# Substitution variants of a minibinder against DinB

The target was the damage-inducible protein DinB from Pseudomonadota.

Target sequence: MQALLPTLFQAKAWANQQLFALLEQQLQALAADTQTAAVRMLNHVWLVEQIFQANLQQQPHGFEALNTPDTPTLAALQARQQASDAWYQQYLRSMDASQLGEAVDFRFVDGKPGRMQRCEMLLHLITHGSYHRGMVGRMLAEAGIRPPKDSLTIFLHQTA

Starting binder sequence: SRAAARRALRRFLDRGYSPDDAARRLYEAFGRNPNSGLSPLERAAAAAFARVMKENRGKPLTADSVLRFFDFIFDLEQDQ

Predicted complex (target, then binder):
């Protein structure tokens, strides 16, 4: 049986590569406030991924907000996101179906309790990342820049 | 509340404060005060907003653009 979560995280890493490659070339063509908004939105996605790295491992983290005070450079954020994508792909290689079905107790950053299966926590990161990449794609489109390809169907057919 | 903070920001801008000064005043009035009616995450959003406006000092921003940035930063702090 093909495991869908590893495929989804490979597609997410590919979509991130496409978006950051486009932004390397086109970010400066955006209005300055749009540049900041795009980078901070993707930084938010990365930070949520770090929070869930800790929660999936039932380890403490020090995050008290859902973004950083400073806006990172695009290059720094790209490196951080690449590292996070690699971590999740390796994490999934280390997990079996039983472990992915286990419920994890954790706390949201505002202190409220959460309880989710590991597979549900991982699916959240897929949908959350896709949502925010789509919003950045909209920022690009409004500036006359065609957003990068992001669909699972394109990812699955690119290696014919 | 967030609504009260947003109204205060509009009032600072209408008085002619620069965006970075208005954001700093907002942070001092609401972000640093646990009794301001902002949640802990909203207080973090106020700090981030002040930092962003400081980073964009001197840039010609309309009051409406500044308020859209306020909303953008505060909305992201609600998305866990």
């Amino acid at each position: 049986m093909q495991a869908l979560l590893p495929t989804l995280f490979q597609a997410k890493a590919w979509a991130n590569q496409q978006l950051f490659a486009l932004l390397e070339q086109q970010l400066q063509a955006l209005a300055a406030d749009t540049q900041t908004a795009a980078v901070r939105m993707l930084n938010h996605v990365w930070l949520v991924e770090q929070i869930f790295q800790a929660n999936l491992q039932q380890q403490p983290h020090g995050f008290e907000a859902l973004n950083t005070p400073d806006t990172p450079t695009l290059a720094a954020l790209q490196a951080r996101q690449q590292a996070s994508d690699a971590w999740y792909q390796q994490y999934l290689r280390s997990m079996d179906a039983s472990q992915l079905g286990e419920a994890v107790d954790f706390r949201f950053v505002d202190g409220k309790p959460g309880r989710m299966q590991r597979c549900e926590m991982l699916l959240h990161l897929i949908t959350h990342g896709s949502y925010h990449r789509g919003m950045v794609g909209r920022m690009l489109a409004e500036a006359g820049i065609r957003p990068p390809k992001d669909s699972l169907t394109i990812f699955l057919h690119q290696t014919a | 509340s967030r609504a009260a903070a947003r109204r205060a920001l509009r009032r600072f801008l209408d008085r002619g404060y620069s965006p970075d000064d208005a954001a700093r005043r907002l942070y001092e009035a609401f972000g640093r005060n646990p009794n301001s009616g902002l949640s802990p995450l909203e207080r973090a959003a106020a700090a981030a907003f002040a930092r962003v406006m400081k980073e964009n000092r001197g840039k010609p921003l309309t009051a409406d653009s500044v308020l859209r940035f306020f909303d953008f930063i505060f909305d992201l702090e609600q998305d866990q």

All structures and outcomes reported here were predicted by a structural model and remain unverified by experiment.

## 1. E55->N/F69->K/E77->M

The E55->N/F69->K/E77->M substitutions severely compromised predicted affinity relative to the starting design, which remained the template. In the template, binder E55 hydrogen-bonded to target T71, binder F69 lay against target D33 and T36, and binder E77 hydrogen-bonded to the backbone of target L66 and N67. Methionine lacks the carboxylate for such backbone bonds, a plausible cost, but the variant could not be placed reliably on the target.

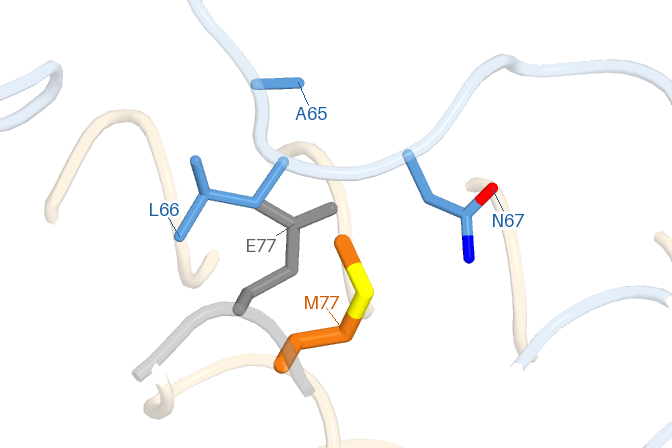
E77->M beside target A65, L66 and N67, with the old side chain in gray, the new one in orange and target residues in blue. Each close-up shows one of several predicted models, with close polar atoms joined by dashes; the description keeps to bonds found in a majority of the models.

## 2. E77->K/Q80->F

In the model, the E77->K/Q80->F variant seemed to bind far less strongly than the template. Binder Q80, the terminal residue, had rested against target L66 and F108 and hydrogen-bonded to target D110, H124 and the V109 backbone. No dependable binding mode emerged. Phenylalanine lacks a polar side chain, and lysine replaces an acceptor with a donor, so either could have disrupted bonding to the target loops.

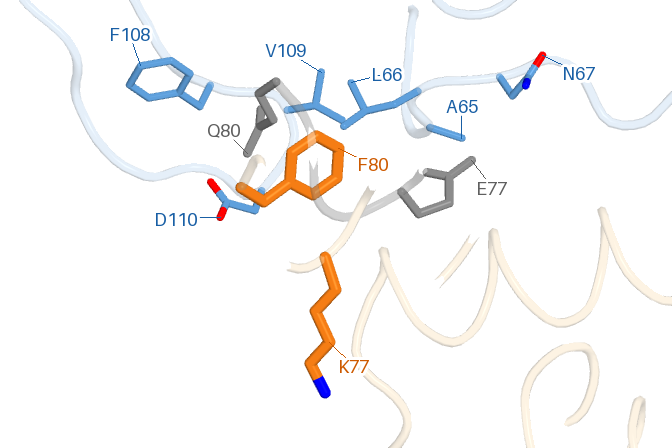
Q80->F and E77->K, superimposed on the template pose, near target A65 to N67 and F108 to D110.

## 3. R51->V/F72->L

Per the model, R51->V/F72->L probably lowered affinity sharply. Binder R51 had lain along target P69 and formed a salt bridge with target D70, while binder F72 covered A37 and M41 on a target helix. Valine cannot form that bridge and leucine offers less surface than phenylalanine, but the variant's position was too uncertain to show which mattered.

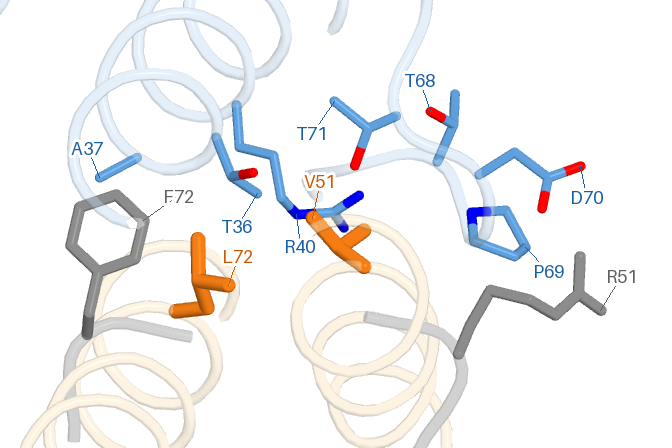
F72->L and R51->V, superimposed on the template pose, near target A37, R40, P69 and D70.

## 4. F69->N/D79->T/Q80->V

Once F69->N/D79->T/Q80->V was in the sequence, predicted affinity was lower. Binder D79 had hydrogen-bonded to a cluster of target histidines, H44, H128 and H132, which a neutral threonine would probably engage less well. The smaller residues at binder positions 69 and 80 may also have reduced packing, although the model gave no trustworthy arrangement for this complex.

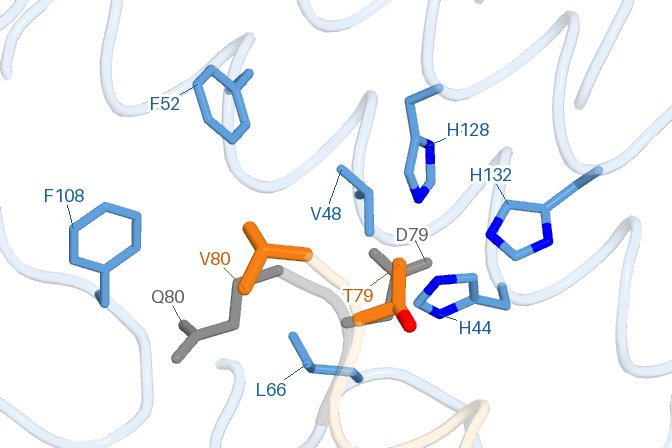
Q80->V and D79->T among target H44, L66, F108, H128 and H132.

## 5. N56->L

Given N56->L, the binder was predicted to bind the target far better, and this variant became the template. N56, in binder helix 3, had only grazed target T36, whereas leucine settled against target A32 and D33. The neighboring binder E55 also gained a hydrogen bond to the backbone of target T71. The improvement belonged to this substitution alone, probably because a nonpolar side chain could cover the target helix without burying an unpaired amide.

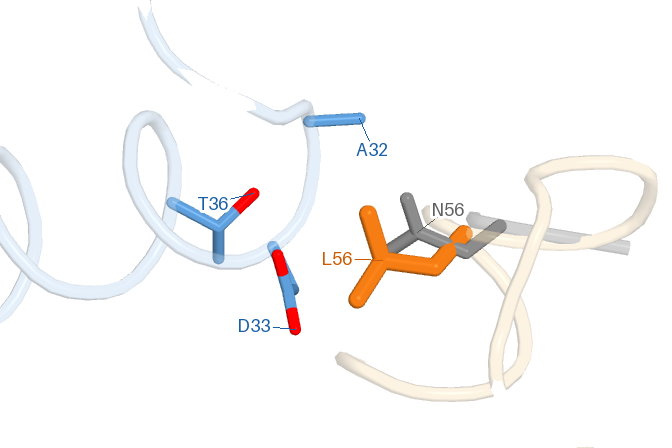
N56->L beside target A32, D33 and T36.

## 6. K59->A/L76->R/Q80->Y

The K59->A/L76->R/Q80->Y substitutions greatly compromised computed affinity. Binder A59 nearly lost touch with target A32. Binder R76 gave up leucine's contact with target H44 and reached target M135 and Y131, while binder D79 lost its hydrogen bond to target H128. Binder Y80 kept the glutamine's hydrogen bonds and added packing against target I51 and F52. The added contacts may have been outweighed by disturbance around the histidines.

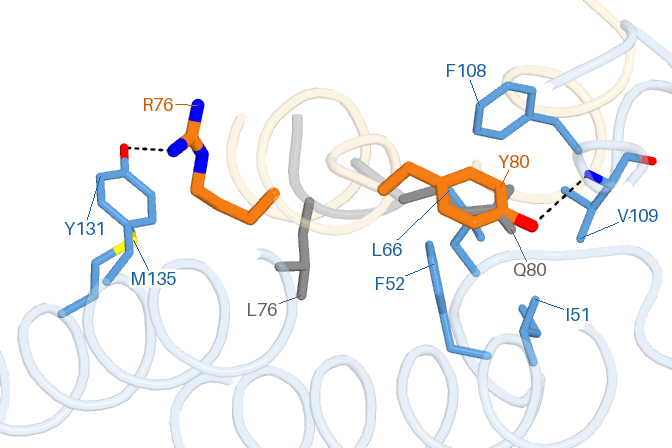
Q80->Y and L76->R with target I51, F52, F108, Y131 and M135.

## 7. E55->F/F69->Y/I73->Y

The modelled E55->F/F69->Y/I73->Y variant appeared to bind much less strongly than the template. Binder E55 had hydrogen-bonded to target T71, binder F69 had covered target D33, T36 and A37, and binder I73 had made no consistent contact. Loss of the glutamate's bonds or crowding by the larger aromatic groups could have been responsible, but there was no reliable geometry against which to check either explanation.

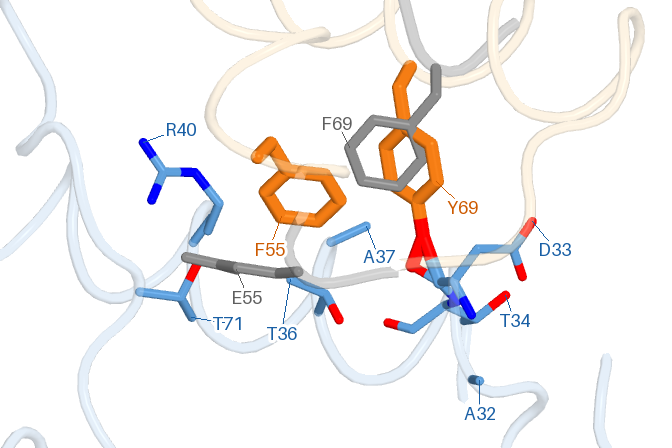
F69->Y and E55->F near target D33, T36, A37 and T71.

## 8. P40->R/A48->S/F72->M

According to the model, P40->R/A48->S/F72->M probably boosted affinity, and all three substitutions entered the template. P40 in binder helix 3 had no regular partner, whereas arginine reached the backbone of target E64 and V109, consistent with its length and its ability to donate hydrogen bonds to carbonyls. Binder S48 only brushed target R40 and T68, and binder M72 preserved the packing against target A37 and M41. The arginine's bonds were a plausible source of the gain, but no variant isolated them.

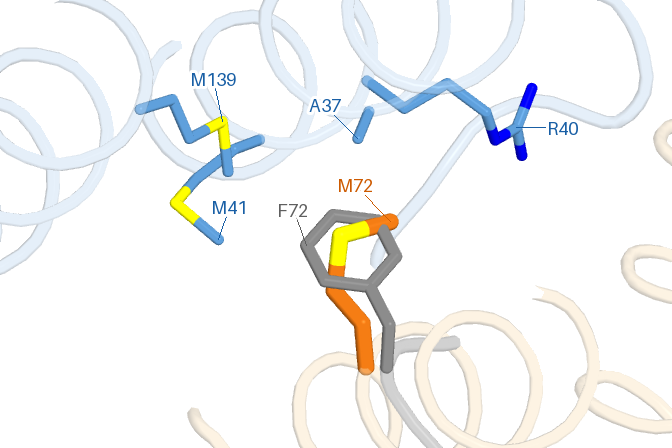
F72->M beside target A37, R40, M41 and M139.

## 9. R51->E/E77->F/Q80->F

With R51->E/E77->F/Q80->F in the sequence, expected affinity was far lower. Binder E51 put a negative charge where arginine had paired with target D70. The phenylalanines removed polar side chains from positions that had bonded to the backbone of target L66, N67 and V109. Repulsion and lost hydrogen bonds were reasonable inferences, though the variant found no well-defined placement.

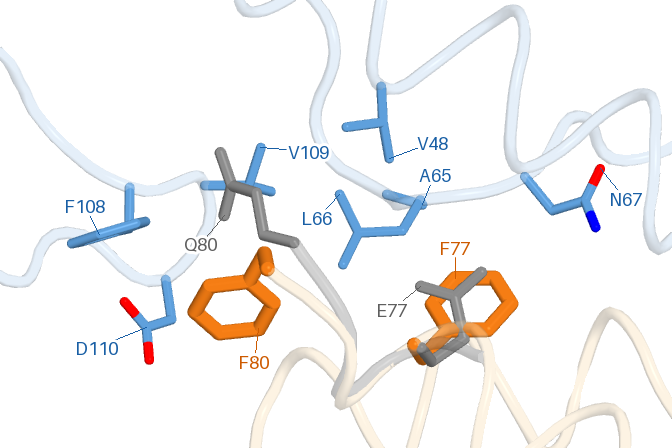
Q80->F and E77->F, superimposed on the template pose, near target L66, N67, F108 and V109.

## 10. E55->R/D79->P

When given E55->R/D79->P, the binder was predicted to bind far worse. Binder R55 removed a negative charge close to target D70 and still bonded to the backbone of target T71, though no longer to its side chain. Binder P79 lost the aspartate's bonds to target H44, H128 and H132, and binder Q80 lost its bond to target V109. Loss of the histidine network, perhaps compounded by proline's restricted backbone, probably outweighed any electrostatic relief.

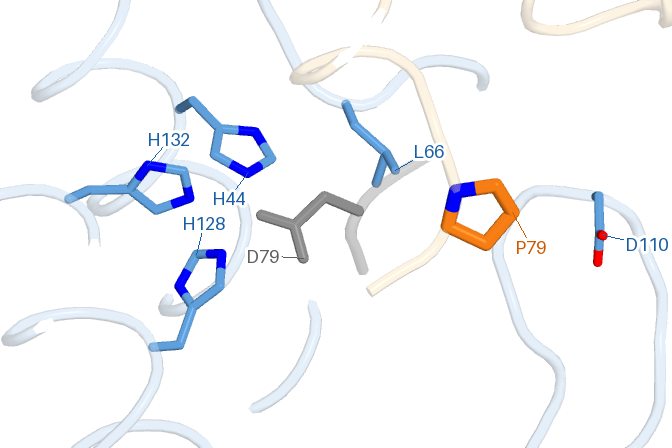
D79->P with target H44, L66, H128 and H132.

## 11. S48->Q/L56->R/E77->Y

The S48->Q/L56->R/E77->Y substitutions heavily compromised modelled affinity. Binder Q48 gained hydrogen bonds to target R40 and the T68 backbone, and binder R56 still lay against target A32 and D33. However, binder Y77 kept the bond to the target N67 backbone while losing its hold on target L66. Binder K59 and M72 also lost contact with target A32 and M41, respectively. The new bonds apparently did not offset these scattered losses.

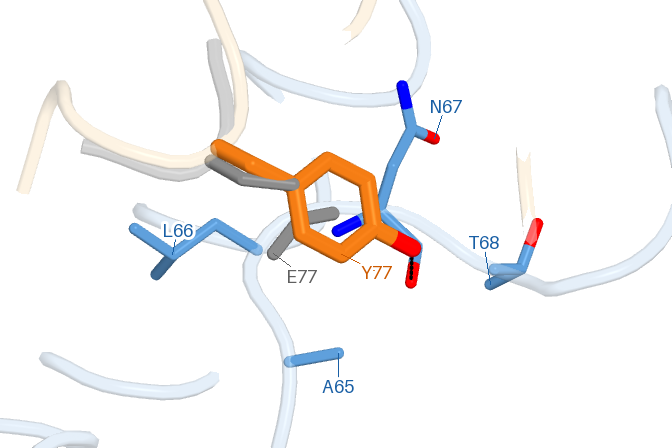
E77->Y beside target A65, L66, N67 and T68.

## 12. M72->A/E77->F

In the prediction, the M72->A/E77->F variant seemed to bind far more weakly than the template. Binder A72 no longer reached target A37 and M41. Binder F77 rested against target A65 and N67 but made none of the glutamate's backbone bonds. Binder helix 4 thus lost both nonpolar packing and a polar anchor, which likely mattered more than new bonds from binder S48 to target R40 and from binder Q80 to target D110.

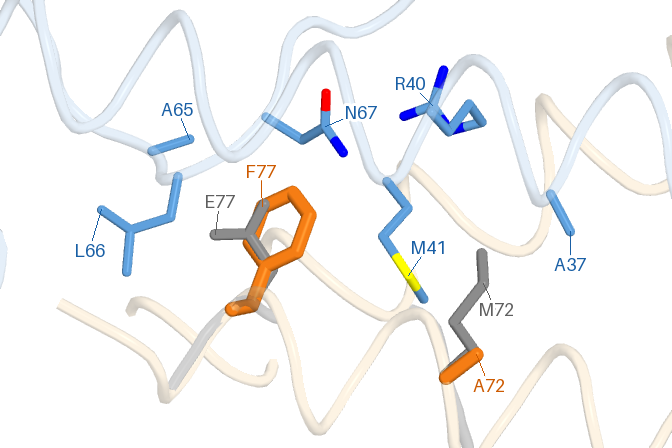
E77->F and M72->A with target A37, M41 and A65 to N67.

## 13. V52->E/E77->D

Per the model, V52->E/E77->D probably lowered affinity. Binder V52 had simply leaned on target R40, whereas glutamate formed a salt bridge with it and hydrogen-bonded to target T71. Meanwhile, binder E55 lost its own bonds to that threonine. Binder D77 kept the negative charge but only skimmed target L66 and N67, suggesting that this loop required the extra reach of glutamate.

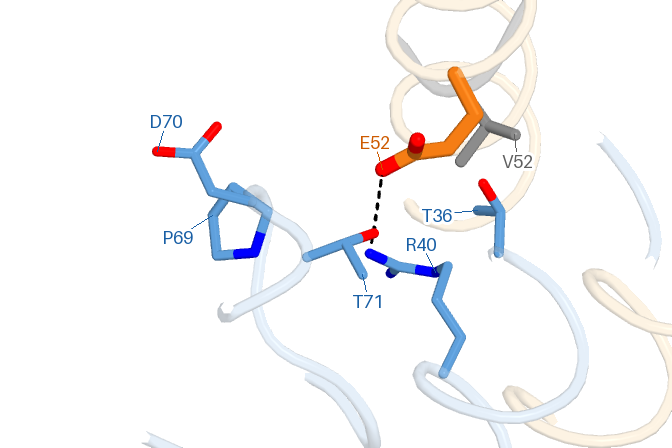
V52->E near target T36, R40, D70 and T71.

## 14. R51->Q/F69->Q/Q78->N

Once R51->Q/F69->Q/Q78->N was introduced, predicted affinity was essentially unchanged, and the template was retained. Binder Q51 replaced the salt bridge to target D70 with a hydrogen bond. Binder Q69 exchanged the ring's packing for a bond to the backbone of target D33, and binder N78 lost only a marginal contact with target L66. Neither the salt bridge nor the aromatic ring appeared essential when a hydrogen bond took its place.

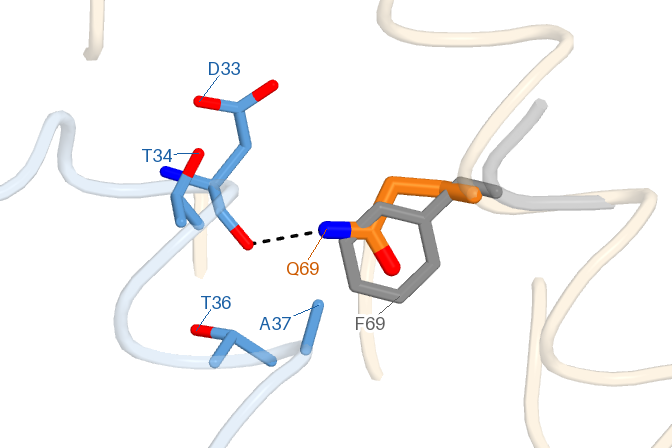
F69->Q beside target D33, T34, T36 and A37.

## 15. R24->E/F69->M

Given R24->E/F69->M, the binder was expected to bind better, and both substitutions were carried forward. Binder M69 contacted target D33, T36 and A37 just as phenylalanine had, and position 24 in binder helix 2 made no lasting contact before or after. The contacts therefore did not explain the gain. Flexible methionine may have fitted the target helix better, or the charge reversal may have acted indirectly.

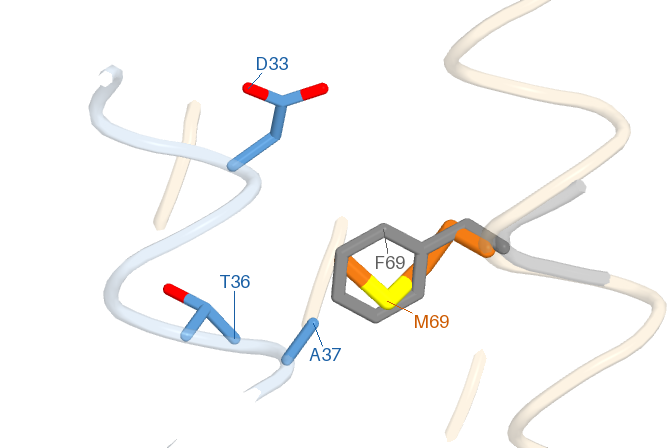
F69->M beside target D33, T36 and A37.

## 16. L56->N/L76->T/Q80->N

The L56->N/L76->T/Q80->N substitutions sharply compromised predicted affinity. Binder N56 gave up the packing against target A32 and D33, reversing the favorable change of variant 5 and probably accounting for part of the loss. Binder T76 still touched target H44, but the shorter binder N80 no longer reached target V109. A new salt bridge between binder R68 and target D33 evidently did not compensate.

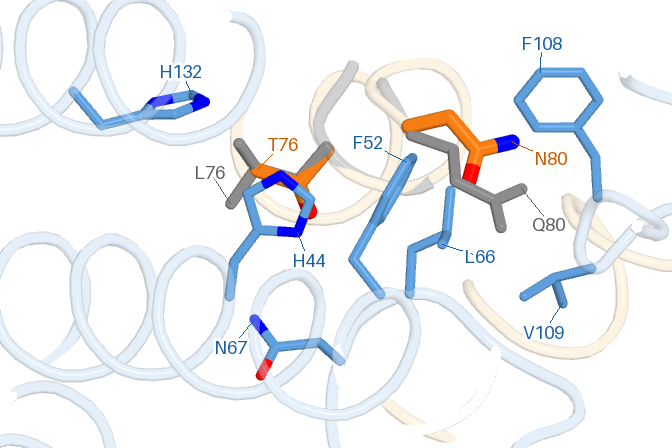
Q80->N and L76->T with target H44, L66, F108 and V109.

## Best design and target preferences

Variant 15 was the best design overall and was predicted to bind far better than the start. It carried R24->E/P40->R/A48->S/N56->L/F69->M/F72->M.

Final binder sequence: SRAAARRALRRFLDRGYSPDDAAERLYEAFGRNPNSGLSRLERAAAASFARVMKELRGKPLTADSVLRMFDMIFDLEQDQ

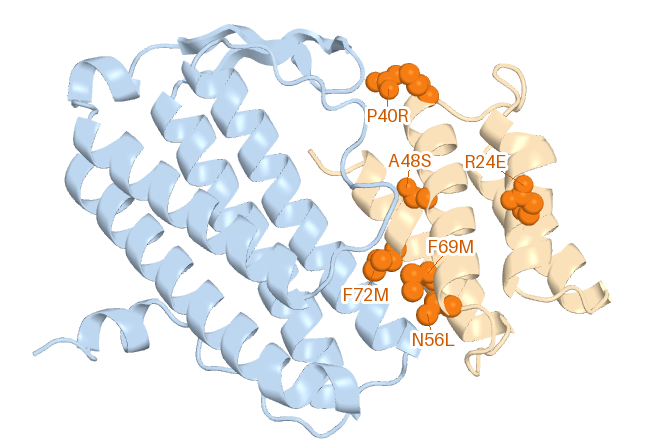
The final complex, with the target in pale blue, the binder in pale orange and side chains that differ from the start as orange spheres.

The predictions favored nonpolar coverage of the target helix from A32 to M41. Leucine at binder position 56 had the clearest support, as the only substitution tested alone. Methionine suited binder positions 69 and 72, although each arrived with other changes, and glutamine appeared tolerable at 69. Binder V52 and L76 extended the packing to target R40 and H44.

Elsewhere, the predictions favored polar side chains of the right length: binder E77 for the backbone of target L66 and N67, binder D79 for the target histidine cluster, and binder Q80 for the backbone of target V109. On binder helix 3, they favored arginine at 40 to reach the backbone of target E64 and V109, arginine or glutamine at 51 for target D70, and glutamate at 55 for target T71.

Every variant that replaced binder E55, L76, E77, D79 or Q80 was predicted to bind worse, though always alongside other substitutions. The predictions thus argued against shortening the terminal polar anchors or exchanging them for nonpolar or aromatic residues, against truncating binder position 72, and against adding new contacts at the expense of existing hydrogen bonds to the target's loops and histidines.